Substitutions in a minibinder directed at the protease Prp

The target was the ribosomal processing cysteine protease Prp from Dethiosulfovibrio, and the binder was a helical miniprotein of 67 residues.

Target sequence: MTKVVISRRNGLIYALSVEGHSGYAPSGEDIVCAAVTTLVQALHIGLSDVLGNPVDSCVDQENTKIALEWHGISPEVQAIAATICESFRALAETYPENVQLVEVQEDAS

Starting binder: ESFFERFRRAVENGDYEEAFELIIEALREVFGDTPIVRLIKALLENPKELERFIKRNLEFMEMLRNQ

The two are predicted to dock like this:
């Protein structure tokens, strides 16, 4: 089970992480894993390389976690982030045994 | 032969175009022929970005598969 966490503050998406072990996959038709890793990288490239919006990234091998965090609030940043988020939502709906989506809303005071 | 074995072999042989085509094939199976697949394909047509993307994709897949 791969757990995807999308974090929002004031209605804006500011972080995404993927974590866990697929628990996967006997004979290795693991196209779901490929989709997950591709979406994470597309988010990173879209924000940092295309928009020039810096992204803080962390890879935690011990906990099998990849985390991205950014601070830009422009409509372009939100459009890319929302597109990736909706893609993960579709993935979790189609492959619920492999992908869990968790959405967290933090209150900014 | 499994998708992962085909992908890893392409990367090990340095055939990043083949590896990318395998990724796109996987995305089409997962999402269908939808805008996200076309967006990703367009995003990674740059050869320098393609090699980096493919290598990191293998690292992330290895990490997420191994528990």
């Amino acid at each position: 089970m791969t757990k995807v966490v999308i974090s929002r503050r004031n209605g804006l998406i500011y972080a995404l992480s993927v974590e866990g072990h697929s628990g996967y996959a006997p004979s290795g038709e693991d196209i779901v894993c490929a989709a997950v890793t591709t979406l994470v990288q597309a988010l990173h490239i879209g924000l940092s390389d295309v928009l020039g919006n810096p992204v803080d990234s962390c890879v935690d091998q011990e906990n099998t976690k990849i985390a991205l965090e950014w601070h830009g609030i422009s409509p372009e940043v939100q459009a890319i982030a929302a597109t990736i988020c909706e893609s993960f939502r579709a993935l979790a709906e189609t492959y619920p045994e492999n992908v869990q989506l968790v959405e967290v809303q933090e209150d900014a005071s | 032969e499994s998708f992962f074995e085909r992908f890893r072999r392409a990367v090990e042989n340095g055939d990043y175009e083949e590896a990318f085509e395998l990724i796109i094939e996987a995305l089409r199976e997962v999402f269908g022929d939808t805008p996200i697949v076309r967006l990703i394909k367009a995003l990674l047509e740059n050869p320098k970005e393609l090699e980096r993307f493919i290598k990191r994709n293998l690292e992330f897949m290895e990490m997420l598969r191994n528990q």

The site centered on a target helix running from D30 to V50, which mixed nonpolar side chains with the polar T37, T38 and Q41. Target S87, L91 and Y95 formed one flank, and V59, T64 and I66 another. The binder met this surface with helices 2, 3 and 4 and its N-terminus. All structures and outcomes described here were computed, and none was tested by experiment.

1. The pair F4->S + V30->M lowered predicted binding relative to the starting design. Binder S4 gained a backbone hydrogen bond to target D30, and M30 in helix 2 added target V32 and L91 to valine's partners. However, binder L27, E29 and F31 each lost a contact. The longer methionine may have displaced its neighbors, although neither substitution was tested alone.

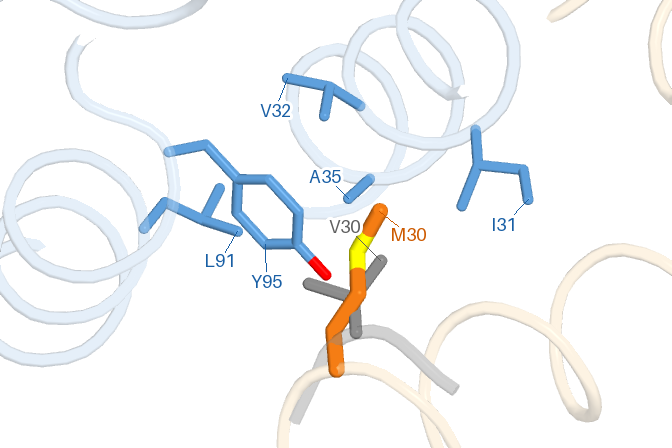
V30->M beside target I31, V32, A35, L91 and Y95, with the old side chain gray, the new one orange and target residues blue. Only one of the repeated predictions is pictured each time, with dashes for its possible hydrogen bonds; the text follows the consensus of the predictions, so the two can differ.

2. Modelled engagement of the target by the E49->V variant persisted about unchanged. This loop glutamate had sat near the like charge of target D49, whereas valine lay against target I45. The apparent benefit may have been offset by binder Q67 losing its contacts. The starting design remained the current lead.

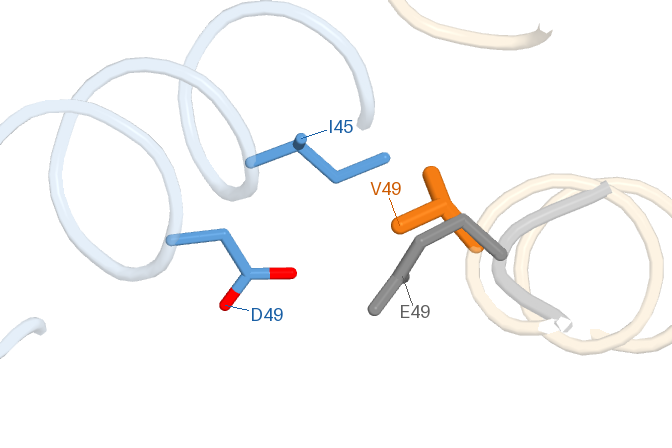
E49->V with target I45 and D49.

3. When I40->V + Q67->G was introduced into the current lead, predicted binding held steady. The shorter valine in helix 3 still reached target T38. At the binder's C-terminus, glycine traded glutamine's contacts with target H21 and T64 for a hydrogen bond between its backbone and that of target S22. The pair was not kept.

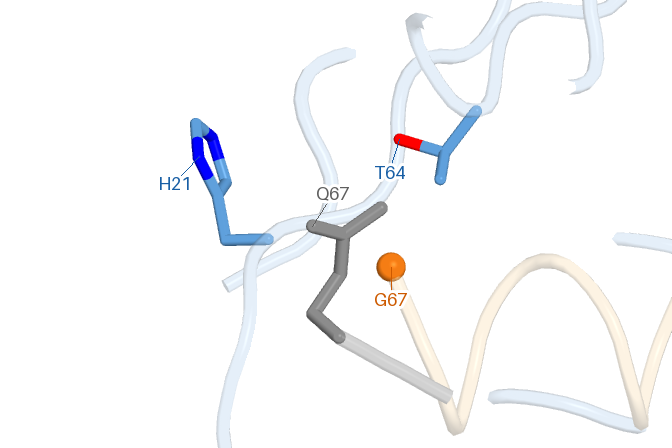
Q67->G with target H21 and T64.

4. P47->A, in the loop after helix 3, favored binding in the prediction. Proline had made no lasting contact, but alanine rested on target I45. Binder I40 moved from target T38 to L39 and A42, binder L44 reached target A42, and binder E49 no longer sat near target D49. Removing proline's backbone constraint plausibly let this region settle differently. This variant became the current lead.

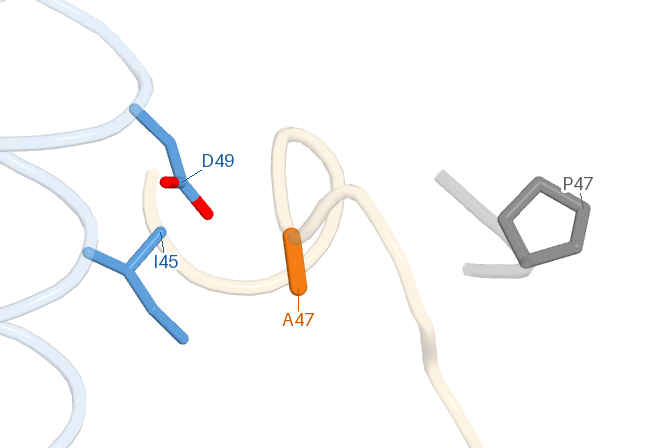
P47->A with target I45 and D49, the old binder laid onto the new pose.

5. Here M61->V sharply lowered predicted binding. Methionine in helix 4 had covered target C33, A34 and T37, and valine kept only the last two. Its short, branched side chain apparently could not reach the cysteine, and valine is also less suited to a helix.

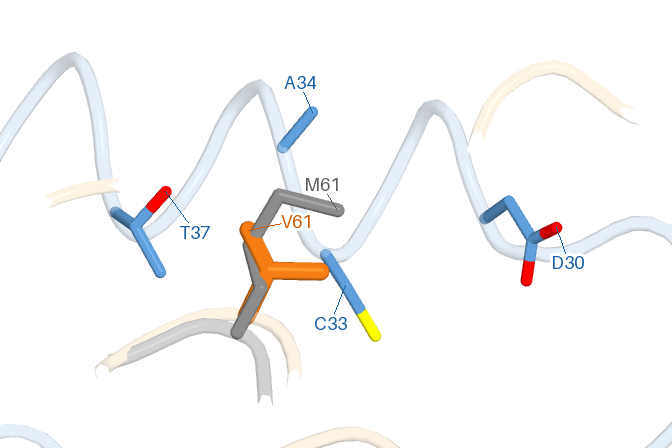
M61->V with target D30, C33, A34 and T37.

6. Predicted engagement by the I23->R variant waned greatly. Isoleucine in helix 2 had rested against target T38. With arginine the binder could not be placed reliably, so new contacts could not be read. A long, charged side chain probably fitted poorly in this close nonpolar contact.

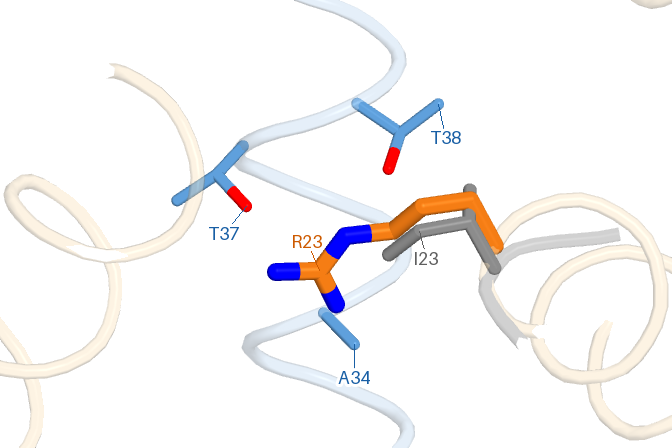
I23->R with target A34, T37 and T38.

7. When V30->K was introduced, computed binding declined steeply. Binder V30 had lain against target I31 and A35, and the lysine variant had no dependable bound arrangement. Those nonpolar partners offered nothing to compensate for burying a charge, a likely reason for the loss.

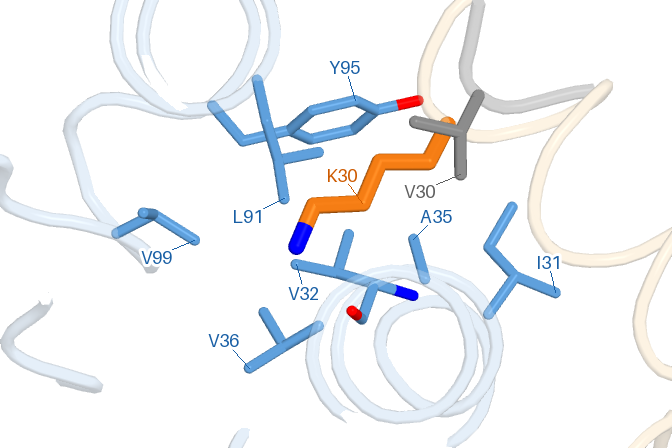
V30->K laid onto the earlier design's pose, near target I31, A35, L91 and Y95.

8. I40->K, within helix 3, strongly disfavored predicted binding. Isoleucine had contacted target L39 and A42, while the variant's position on the target was uncertain. Valine had been tolerated here in an earlier pair, which suggested that nonpolar character mattered more than exact size.

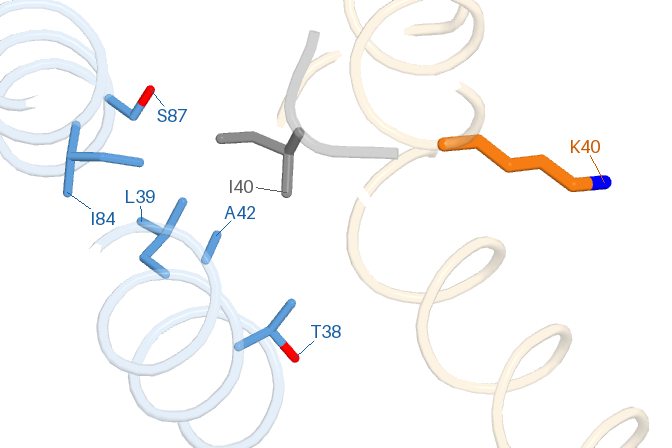
I40->K laid onto the earlier design's pose, near target T38, L39, A42, I84 and S87.

9. Together, N57->E + R65->M raised predicted binding. In helix 4, glutamate kept asparagine's hydrogen bonds to target T37 and T38 and added one to Q41, consistent with a longer acceptor reaching another donor. Methionine gave up arginine's salt bridge to target D30 but lay against both D30 and C33. Neither substitution could be credited alone, and both joined A47 in the current lead.

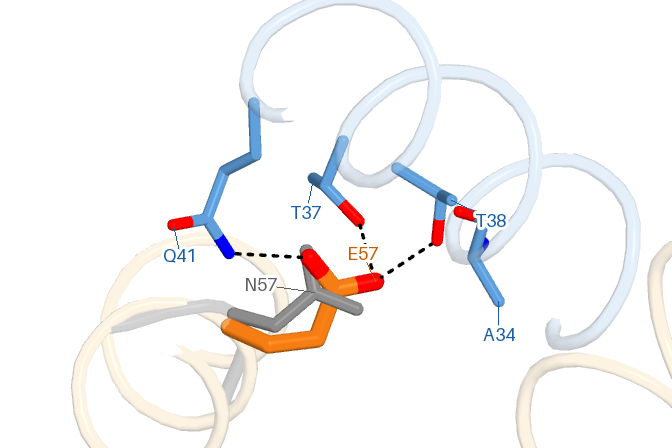
N57->E with target A34, T37, T38 and Q41.

10. Modelled engagement by the F4->N + M63->F variant stayed about level, and the pair was not adopted. Binder N4 retained the contact with target D30, whose hydrogen bond used the binder's backbone and so needed no particular side chain. Binder F63 added target K65 to methionine's partners, while nearby contacts were both gained and lost.

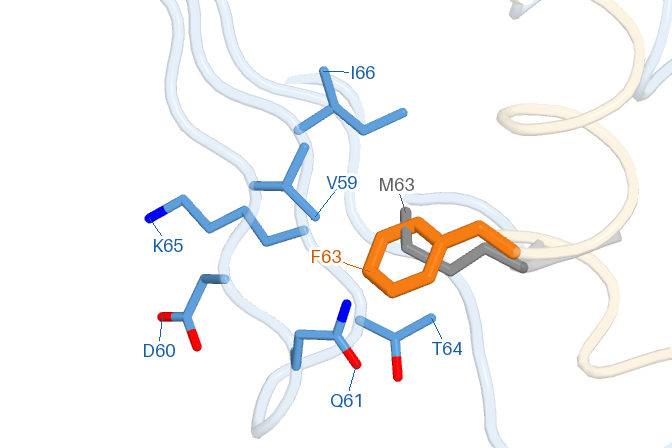
M63->F with target V59, Q61, T64, K65 and I66.

11. With M63->I in the current lead, predicted binding held steady. Isoleucine kept target Q61 and T64 but lost V59 and I66, as binder L64 picked up target V18 and T64. This helix 4 position seemed to accept nonpolar side chains of several shapes, and methionine stayed.

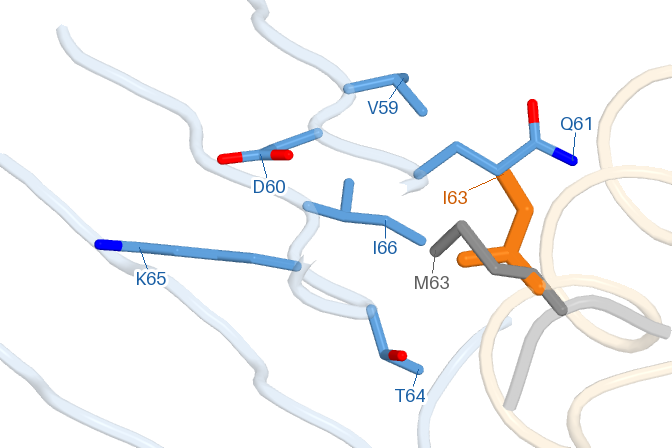
M63->I with target V59, Q61, T64 and I66.

12. F31->G, within helix 2, strongly disfavored computed binding. The ring had lain against target S87 and L91, whereas glycine made no stable contact. Binder L44, N46 and K48 also lost interactions, so removing the ring may have loosened the interface well beyond its own patch.

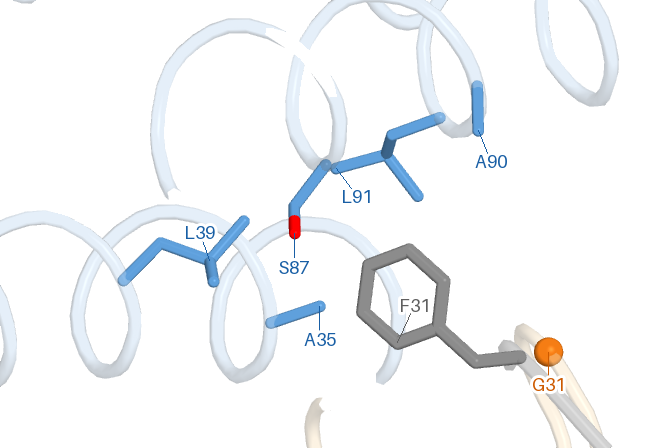
F31->G with target A35, L39, S87, A90 and L91.

13. Here Q67->N kept predicted binding steady and was not retained. In the current lead, the binder's terminal glutamine no longer held a persistent contact with the target, and the shorter amide made none either.

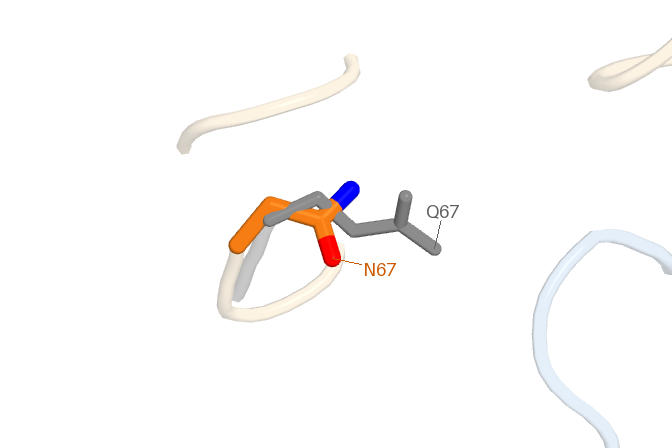
Q67->N, with no target residue near enough to be drawn.

14. Predicted engagement by the F60->W variant was essentially unchanged. Tryptophan in helix 4 preserved phenylalanine's contacts with target T37, Q41, V59 and I66 and added V40. There appeared to be room for a larger ring but little reward for it, and F60 stayed.

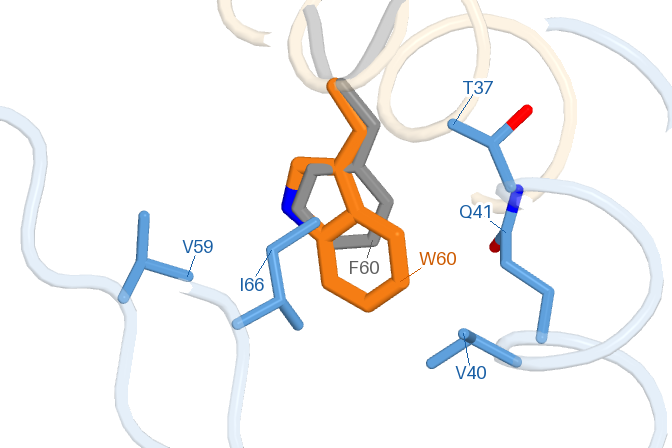
F60->W with target T37, V40, Q41, V59 and I66.

15. When V30->I + L43->M was introduced, modelled binding declined. Binder I30 kept target I31 but exchanged A35 for L91 and Y95. Binder M43 settled on target A42 and G46, which leucine had only grazed, while binder F3, I40 and K48 lost interactions. As in the first variant, a larger residue at binder position 30 accompanied a loss, but a second substitution again obscured the cause.

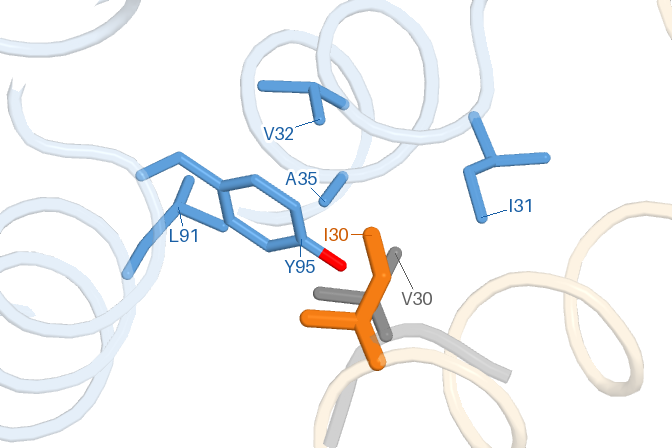
V30->I with target I31, V32, A35, L91 and Y95.

16. F31->V weighed heavily against predicted binding. Valine lost target S87 and only brushed L91, and binder L27 came away from target T38. Together with the glycine result, this suggested that the position needed the bulk and reach of the ring, beyond simply being nonpolar.

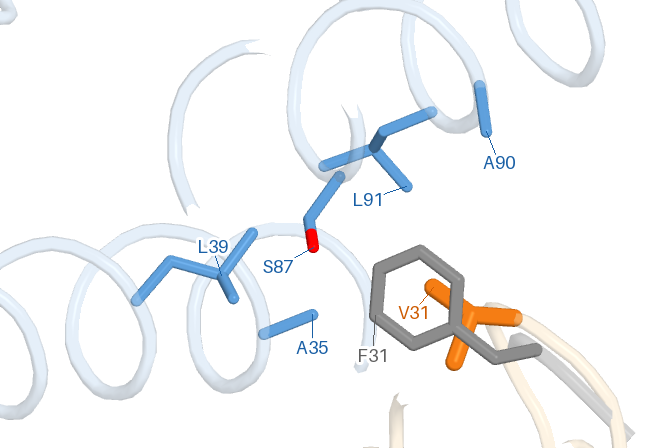
F31->V with target A35, L39, S87, A90 and L91.

17. Here M61->Q greatly lowered computed binding. Glutamine formed a hydrogen bond to target T37 but gave up methionine's packing against C33, A34 and T37, and the binder's N-terminal contacts rearranged. Since valine had offered nonpolar character and glutamine similar length, the position seemed to need both at once.

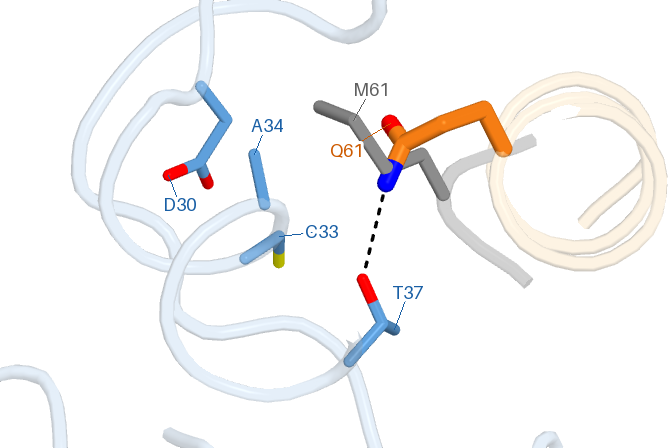
M61->Q with target D30, C33, A34 and T37.

18. Modelled engagement by the F60->S variant persisted at about the same level. Serine touched only target T37, giving up Q41, V59 and I66. New contacts from binder I36, L43 and L44 may have compensated, or the ring may have contributed less than its many neighbors implied. The current lead was unchanged.

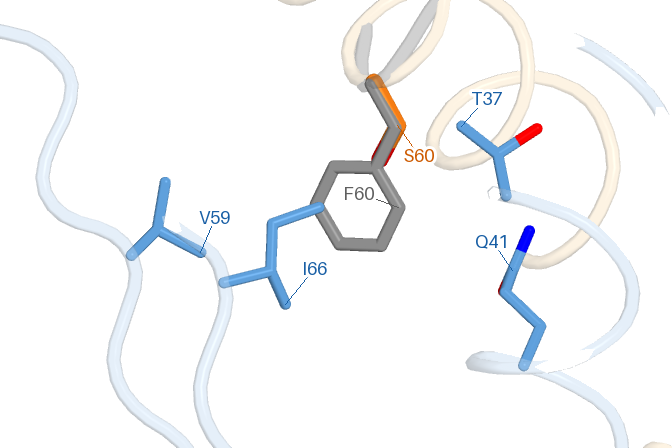
F60->S with target T37, Q41, V59 and I66.

19. When L27->W + K48->R was introduced, predicted binding declined steeply. Tryptophan in helix 2 kept target A35 and T38, reached L39 and hydrogen-bonded to T38, but binder I23, I40 and L44 lost contacts. In the loop, arginine lost lysine's backbone hydrogen bond and packing with target D49. Crowding by the ring, release of the loop, or both could have been responsible.

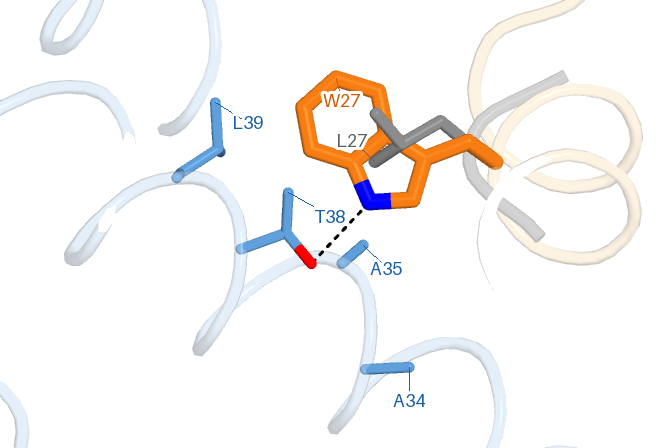
L27->W with target A34, A35, T38 and L39.

The best design overall was variant 9, which carried P47->A + N57->E + R65->M. It was predicted to bind far better than the starting design, and its interface was modelled with confidence.

Final binder: ESFFERFRRAVENGDYEEAFELIIEALREVFGDTPIVRLIKALLENAKELERFIKRELEFMEMLMNQ

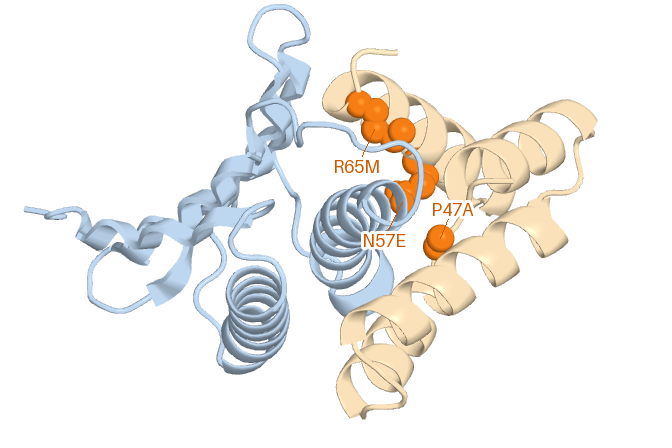
The whole final complex, with the target pale blue, the binder pale orange and the side chains of P47->A + N57->E + R65->M as orange spheres.

The predictions favored a closely fitted nonpolar face along the target's central helix. Binder F31 supplied a large ring against target S87 and L91, and binder M61 a long, nonpolar chain against target C33, A34 and T37. Binder I23, V30 and I40 suited aliphatic side chains. Alanine was preferred to proline at binder position 47, beside target I45. Binder E57, accepting hydrogen bonds from target T37, T38 and Q41, was favored in combination with M65. Binder positions 60, 63 and 67 tolerated the changes tried.

The predictions argued against positive charges at binder positions 23, 30 and 40, a small residue at 31, and a short or polar one at 61. Enlarging 27 or 30 also looked unfavorable, although the larger nonpolar residues were tried only in pairs. Extra contacts at one position were a poor guide to predicted binding when others were lost around it.